The starting design is a nanobody that sits against a thioredoxin family protein from Demequina, using all three CDR loops and part of its framework.

Target sequence: MAPRVSLLVRAGCHLCADARALVEQECATADVDWREVDVDAHERLAERFGDEVPVVIVDQQVVGFWRIDPARLRAALQAGPGSVHA

Starting nanobody: QVKLQESGGGLVQPGGSLRLSCASSVPLFRLLFMGWYRQAPGKQRELVAGIASGGRTTYADSVKGRFTISRDDAKNTVFLQMNSLTTEDTAVYYCNALRLTANGGEDYWGQGTQVTVSS

The predicted pose of the binder on its target:
Amino acid sequence: MAPRVSLLVRAGCHLCADARALVEQECATADVDWREVDVDAHERLAERFGDEVPVVIVDQQVVGFWRIDPARLRAALQAGPGSVHA
Amino acid sequence: QVKLQESGGGLVQPGGSLRLSCASSVPLFRLLFMGWYRQAPGKQRELVAGIASGGRTTYADSVKGRFTISRDDAKNTVFLQMNSLTTEDTAVYYCNALRLTANGGEDYWGQGTQVTVSS
Repeated sequence: MAPRVSLLVRAGCHLCADARALVEQECATADVDWREVDVDAHERLAERFGDEVPVVIVDQQVVGFWRIDPARLRAALQAGPGSVHA
Repeated sequence: QVKLQESGGGLVQPGGSLRLSCASSVPLFRLLFMGWYRQAPGKQRELVAGIASGGRTTYADSVKGRFTISRDDAKNTVFLQMNSLTTEDTAVYYCNALRLTANGGEDYWGQGTQVTVSS
């Protein structure tokens, strides 16, 4: 099963470093595991999300892309698995 | 066994409309990223529209404003409403389901439904 939080990224993505720092900080504060996924390693992910990286997905739902709203991410993390809805 | 079954294709005149449906038996449908792809003869398969778990949609530029993807999680079904059709929309349309896994993603394909736009 995937971690609750996935950060979708692509090589050469300038905004991805800022998104990574935010996700790392917020997940550490909430004690939630997360992972980074290179969209180009997965053809469907590249097709679906490649133009929108960085993408933050919490509990299989898109929470934000490009510039991630920290408040929206915190709300999704606090809602818990199975009840998160974007 | 077929996990995704498309329906609603057919022959239609330019300017007409069609509604495609895809019934899914893939478990936990509400968590799937659903999508419609199409492939015209001699071309690569391309994403037409996607709808995430939670309802966020995306569209290819060539169909924006004419096509609408939607989902009914209670019926395990995704739809593609196609309006203002042109001959350039002629293709086999495929339903795709994508699930994020620990190792990236898994996806499932339907067998396709033919859409033909012709005078």

Numbering is sequential along each chain, with no antibody scheme. The binder's Tyr37, Leu47, Leu98, Asp107 and Trp109 line a target helix carrying Arg44, Glu47 and Arg48. Binder Phe33 and Leu100 share a hydrophobic patch formed by target Leu45, Phe49 and Ile57, while CDR2 reaches target Glu52, Gln60 and Phe65.

Every structure and outcome here is computed, and no affinity has been measured. Each step mutates the best binder so far, called the parent sequence, and is compared with it.

Q: Three binder glycines make only light contact, Gly54 with target Gln61, Gly104 with target Arg35 and His42, and Gly105 with His42. What happens on changing glycine 54 to leucine, glycine 104 to histidine and glycine 105 to glutamate?

A: Computed binding is about the same, so the parent stays. Leu54 rests on target Val62, Glu105 hydrogen-bonds to target His42, and His104 finds no lasting partner. CDR1 loses its backbone hydrogen bonds to target Arg48, which may offset the gains.

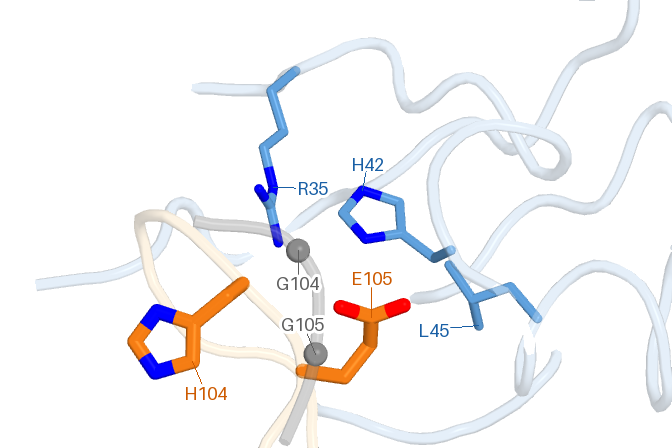
Glycine 105 to glutamate and glycine 104 to histidine, with old side chains gray, new ones orange, and target Arg35, His42 and Leu45 blue. Here and below, any dashes link polar atoms that lie close in one sampled model; some don't hold up in repeat predictions, and the text doesn't count them.

Q: The backbone of binder Met34 hydrogen-bonds to target Arg48, which Ile51 only grazes. How do methionine 34 to valine and isoleucine 51 to leucine fare?

A: The variant is a better predicted binder and becomes the parent. Neither new residue keeps a contact with the target, so the effect is probably indirect. CDR1 rearranges: binder Leu32 takes over from Phe33 on target Phe49 and also meets Ile57, while binder Phe29 gains a backbone hydrogen bond to target Gln61.

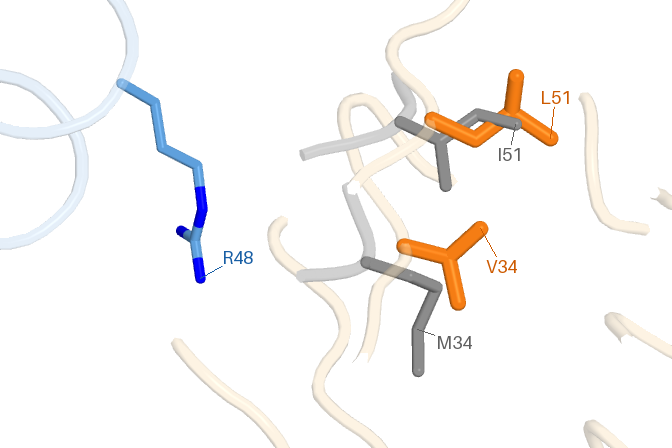
Methionine 34 to valine and isoleucine 51 to leucine, with target Arg48.

Q: Binder Asn103 and Gly104 brush target His42, and Asp107 forms a salt bridge with target Arg44. What about asparagine 103 to histidine, glycine 104 to lysine and aspartate 107 to valine?

A: The calculation strongly disfavors them and finds no reliable way to seat the binder. Valine cannot pair with an arginine's charge, a plausible cause, though the other mutations may contribute.

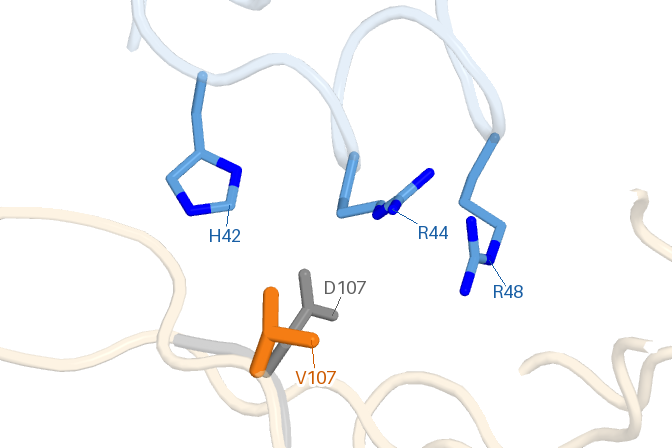
Aspartate 107 to valine, with target His42, Arg44 and Arg48.

Q: Asn103 sits at the fringe of the interface, by target His42. What does asparagine 103 to aspartate do alone?

A: Predicted binding hardly moves, and the parent is kept. Asp103 is just as peripheral, so its charge probably has little to act on.

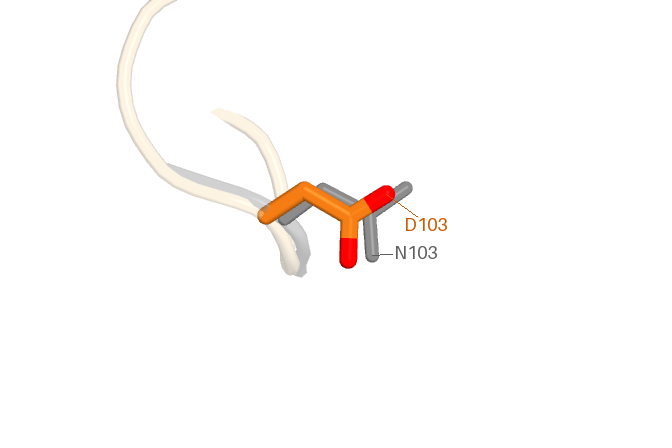
Asparagine 103 to aspartate, with no target residue near enough to be drawn.

Q: Binder Phe33 now lies against target Arg48, Thr58 has no regular partner, and Gly105 skims target His42 and Leu45. What comes of phenylalanine 33 to tyrosine, threonine 58 to isoleucine and glycine 105 to alanine?

A: Computed binding goes up, and all three are carried forward. Tyr33 stays on Arg48, and Ile58 makes no firm contact. Ala105 nestles against His42 and Leu45, its backbone hydrogen-bonding to His42, and binder Gly104 gains a backbone bond to target Arg35. The added methyl may settle CDR3, but its share is not isolated.

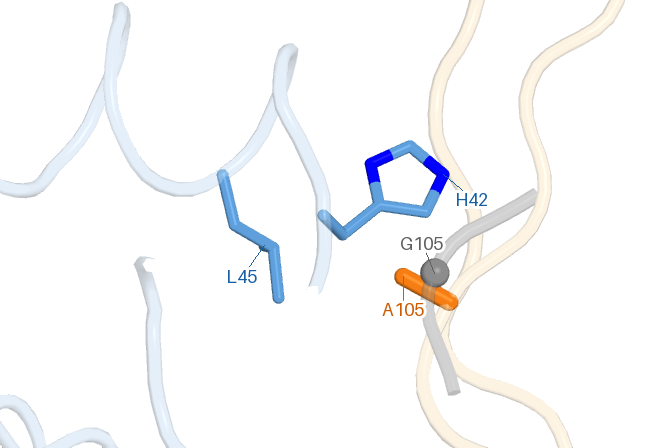
Glycine 105 to alanine, with target His42 and Leu45.

Q: With Ala105 against target His42 and Leu45, how does alanine 105 to histidine compare?

A: It is predicted to bind far more weakly and is dropped. His105 still touches His42 but loses the hydrogen bond and Leu45, and binder Leu98 comes off target Arg44. A rigid ring seems to fit poorly where alanine, and earlier a flexible glutamate, were accommodated.

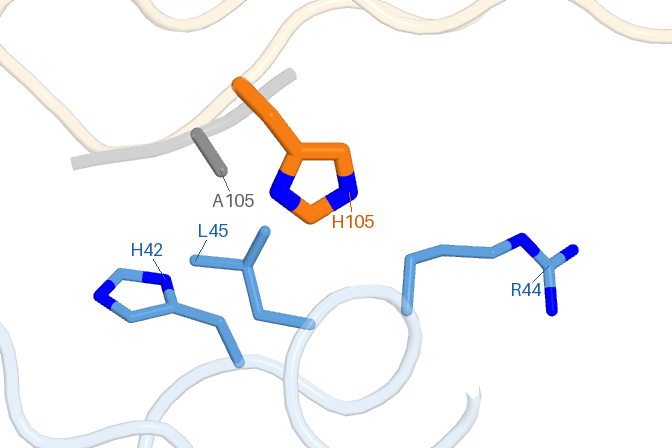
Alanine 105 to histidine, with target His42, Arg44 and Leu45.

Q: In CDR2, Gly54 has no persistent contact with the target. What is the effect of glycine 54 to aspartate?

A: This mutation is predicted to improve binding and joins the parent sequence. Asp54 leans on target Val62, binder Ala52 reaches target Phe49, and the backbone of binder Arg56 bonds to target Arg48. Leucine also reached Val62 in the first step without a net gain, so better seating of the whole loop may be what counts.

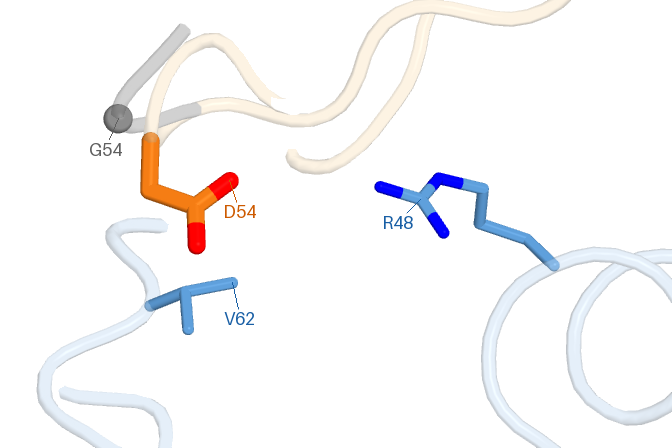
Glycine 54 to aspartate, with target Arg48 and Val62.

Q: Binder Leu32 covers target Phe49 and Ile57. Leu100 covers target Leu45 and Ile57, with a backbone bond to Gln60. What follows from leucine 32 to phenylalanine and leucine 100 to phenylalanine?

A: The result is a much poorer predicted binder, with no dependable placement on the target. The chemistry is still hydrophobic, so one or both rings may be too large for the patch.

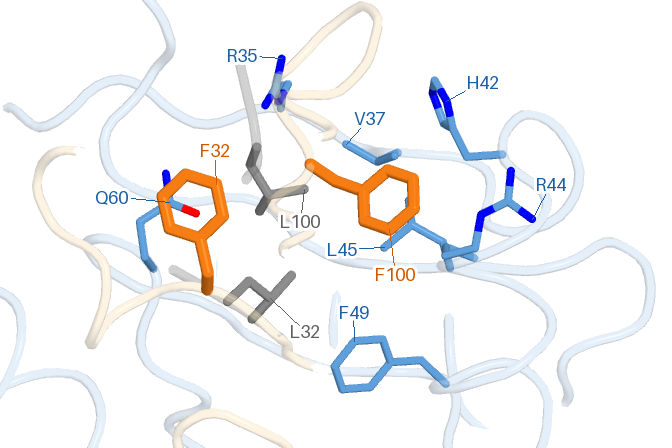
Leucine 100 and leucine 32 to phenylalanine, laid onto the parent's pose, with target residues including Leu45, Phe49 and Gln60.

Q: Binder Asn96 grazes target Arg44, Arg99 rests on target Gln60, and Asp107 pairs with Arg44. How does the calculation treat asparagine 96 to glutamine, arginine 99 to tyrosine and aspartate 107 to glutamate?

A: It disfavors the set by a wide margin. Each new residue keeps its partner, and Glu107 retains the salt bridge, though it packs less closely. Binder Gly104 loses its bond to target Arg35, but the contacts do not explain so large a drop.

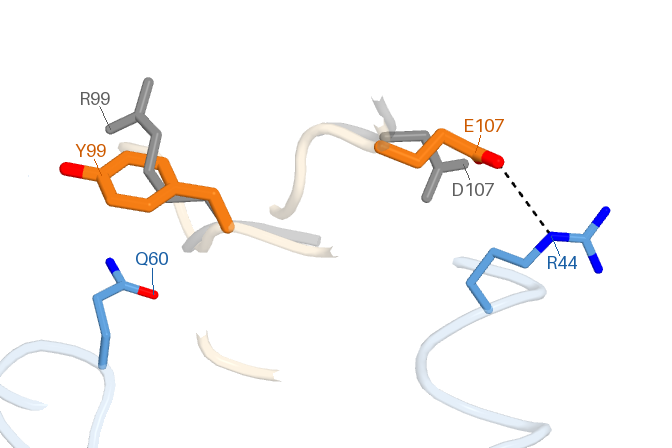
Aspartate 107 to glutamate and arginine 99 to tyrosine, with target Arg44 and Gln60.

Q: Asp54 touches target Val62, Leu98 lies across target Arg44 and Leu45, and Gly104 bonds to target Arg35. What if the step is aspartate 54 to asparagine, leucine 98 to arginine and glycine 104 to lysine?

A: Computed binding falls sharply, and the pose becomes uncertain. Positive charges placed near the target's arginines could be repelled, although no single mutation can be blamed.

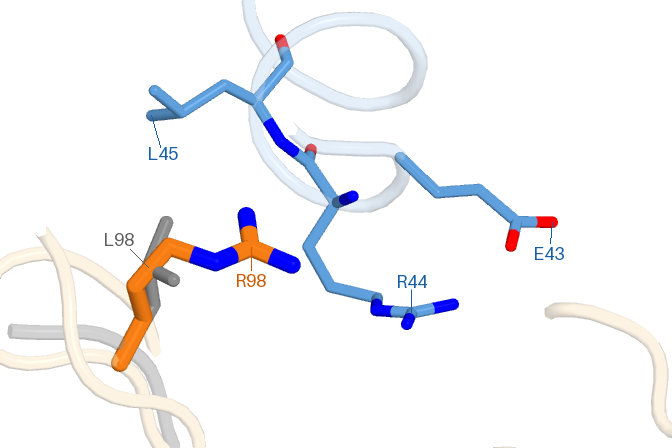
Leucine 98 to arginine, laid onto the parent's pose, with target Glu43, Arg44 and Leu45.

Q: Binder Leu31 just reaches target Gln60, while Asp54 and Gly104 still hold target Val62 and Arg35. What about leucine 31 to arginine, aspartate 54 to glutamine and glycine 104 to alanine?

A: Together they are predicted to impair binding severely. Arg31 settles on Gln60, but Gln54 and Ala104 keep only glancing contacts. Binder Leu32 leaves target Phe49 and Ile57 as Tyr33 moves onto Phe49. That undoes much of the earlier CDR1 rearrangement and may account for the loss.

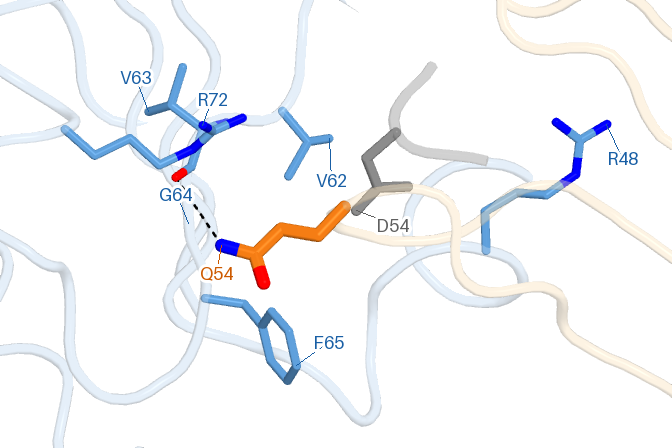
Aspartate 54 to glutamine, with target residues including Val62 and Arg72.

Q: Leu32 sits on target Phe49 and Ile57, and Ala102 touches target Ala2 while its backbone bonds to target Arg35. Where do leucine 32 to lysine and alanine 102 to glutamine lead?

A: They give a far poorer predicted binder that cannot be placed with confidence. Burying lysine's charge against a hydrophobic patch is the likelier problem, though it is not tested alone.

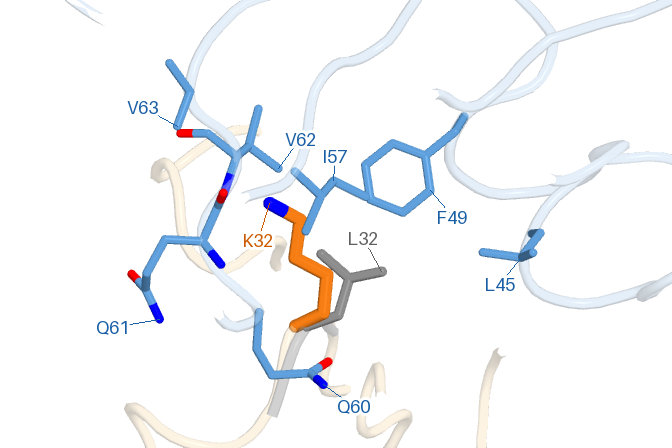
Leucine 32 to lysine, laid onto the parent's pose, with target residues including Phe49 and Ile57.

Q: Binder Arg30 skims target Gln60, Ser53 hydrogen-bonds to the backbone of target Gln60 and Val62, and Ala102 contacts target Ala2 and Arg35. How do arginine 30 to tryptophan, serine 53 to aspartate and alanine 102 to leucine perform?

A: Computed binding goes down steeply. Trp30 stays peripheral and Leu102 adds target Met1, but Asp53 loses the Gln60 bond and binder Ala52 leaves target Phe49. Serine's hydroxyl can donate a hydrogen bond where a carboxylate cannot, which may explain part of the drop.

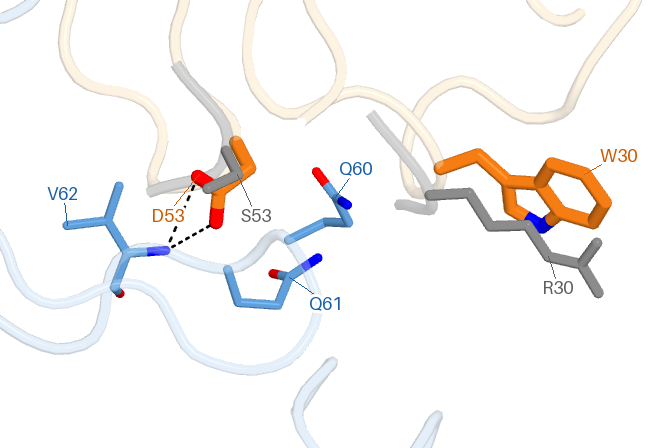
Serine 53 to aspartate and arginine 30 to tryptophan, with target Gln60, Gln61 and Val62.

Q: Ser53 bonds to that same stretch of target backbone, and Ile58 now rests on target Arg48. What happens with serine 53 to tyrosine and isoleucine 58 to valine?

A: The variant is predicted to bind more weakly. Val58 keeps Arg48, while Tyr53 lies against target Gln61 without serine's hydrogen bonds. The CDR2 contacts that arrived with Asp54 also disappear, suggesting that the ring pushes the loop away.

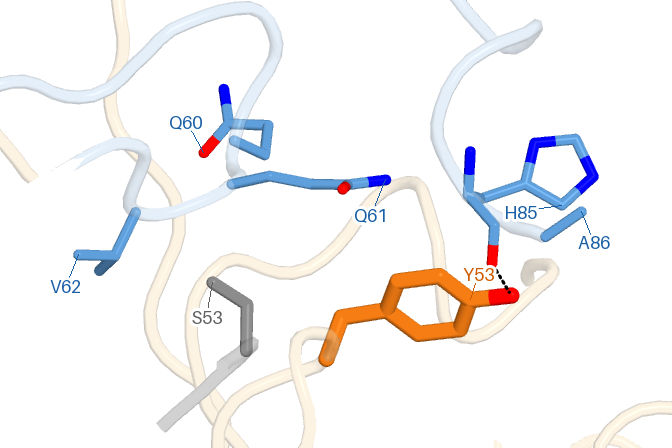
Serine 53 to tyrosine, with target residues including Gln60, Gln61 and Val62.

Q: In CDR3, Leu98 contacts target Arg44 and Leu45, Leu100 contacts target Leu45, Ile57 and Gln60, and Asp107 pairs with Arg44. What comes of leucine 98 to tyrosine, leucine 100 to isoleucine and aspartate 107 to asparagine?

A: The calculation strongly disfavors this trio and yields no trustworthy pose. It reshapes the hydrophobic contacts and removes the negative charge at once, and either could be responsible.

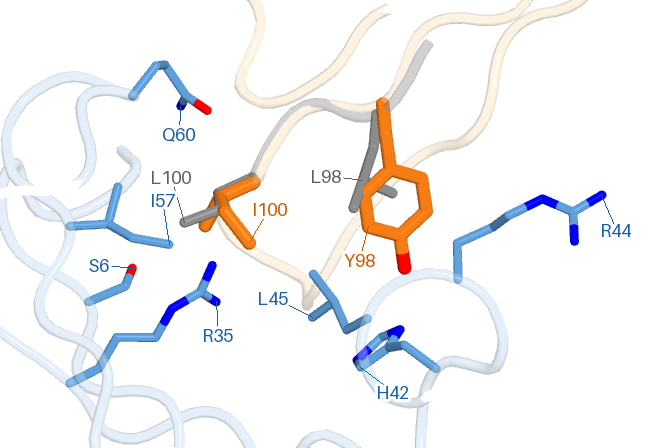
Leucine 100 to isoleucine and leucine 98 to tyrosine, laid onto the parent's pose, with target residues including Arg44, Leu45 and Ile57.

Q: Binder Arg30 makes only passing contact with target Gln60. What does arginine 30 to serine do?

A: Computed binding is essentially unchanged, and the parent stands. Ser30 is equally marginal, suggesting that the arginine adds little. A new hydrogen bond from binder Tyr37 to target Arg44 brings no clear benefit.

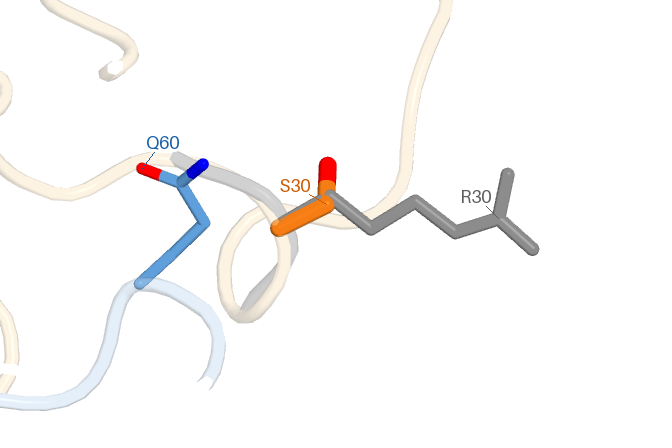
Arginine 30 to serine, with target Gln60.

Q: Binder Phe29 rests on target His85 and bonds to Gln61 through its backbone, Leu31 brushes target Gln60, and Asp107 pairs with target Arg44. What about phenylalanine 29 to arginine, leucine 31 to isoleucine and aspartate 107 to glutamate?

A: This variant is predicted to bind more tightly and becomes the parent. Arg29 keeps the old contacts and adds target Val84, Ile31 remains peripheral, and Glu107 preserves the salt bridge. Binder Ala102 and Gly104 lose their bonds to target Arg35, so those appear dispensable. Arginine's longer reach may help, but the credit cannot be divided.

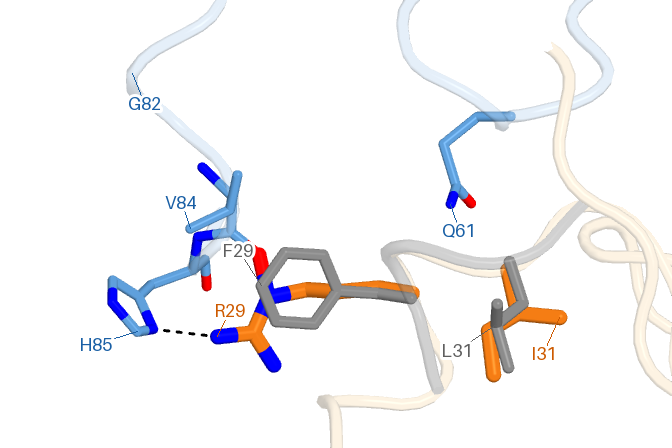
Phenylalanine 29 to arginine and leucine 31 to isoleucine, with target Gln61, Val84 and His85.

Q: Glu107 now supplies the salt bridge to target Arg44. How does glutamate 107 to tyrosine compare?

A: It is predicted to impair binding greatly. Tyr107 lies against Arg44, as does binder Tyr37, but the charge pairing is gone. This lone mutation is the clearest sign that the position needs an acid.

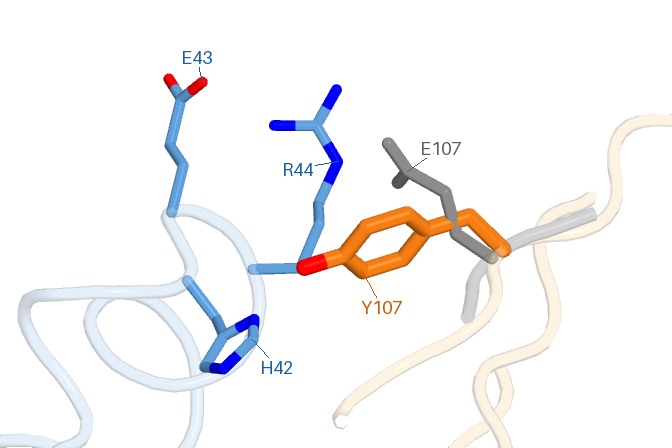
Glutamate 107 to tyrosine, with target His42, Glu43 and Arg44.

Q: Asp54 touches target Val62, Arg56 pairs with target Glu52 and rests on Phe65, and Leu100 covers target Leu45 and Ile57. What follows from aspartate 54 to valine, arginine 56 to glutamine and leucine 100 to threonine?

A: Computed binding drops heavily, with no convincing pose. Giving up both a salt bridge and hydrophobic bulk is a likely cause, though the effects cannot be separated.

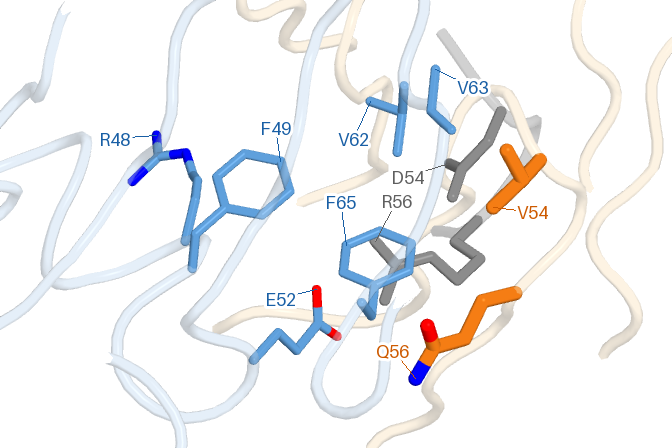
Arginine 56 to glutamine and aspartate 54 to valine, with target residues including Glu52, Val62 and Phe65.

The best design overall is the parent sequence carrying Arg29, Ile31, Tyr33, Val34, Leu51, Asp54, Ile58, Ala105 and Glu107. It is a far better predicted binder than the start, and its interface is modelled with confidence.

Final nanobody: QVKLQESGGGLVQPGGSLRLSCASSVPLRRILYVGWYRQAPGKQRELVAGLASDGRTIYADSVKGRFTISRDDAKNTVFLQMNSLTTEDTAVYYCNALRLTANGAEEYWGQGTQVTVSS

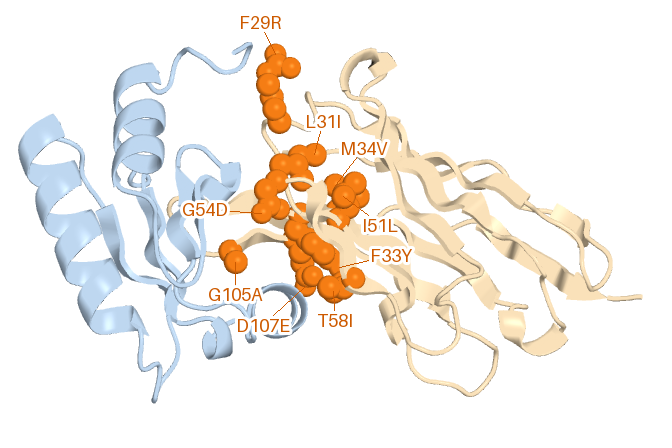
The whole final complex, with the target pale blue, the binder pale orange and side chains that differ from the start as orange spheres.

For this target, the predictions favor a leucine core with charge pairs around it. Binder Leu32, Leu98 and Leu100 cover target Leu45, Phe49 and Ile57. Every variant that replaces one of them loses its pose, though always alongside other mutations. Binder position 107 wants aspartate or glutamate facing target Arg44. The favored designs also keep binder Arg56 on target Glu52 and binder Tyr37 on target Glu47.

Elsewhere the calculation prefers short side chains: binder Ser53 against the backbone of target Gln60 and Val62, Asp54 beside Val62, and Ala105 against target His42 and Leu45. Binder Arg29 suits the target's tail, while positions 30 and 103 tolerate serine and aspartate respectively. The predictions argue against rings at binder positions 53 and 105, extra bulk or charge in the leucine core, and above all losing the acid opposite target Arg44.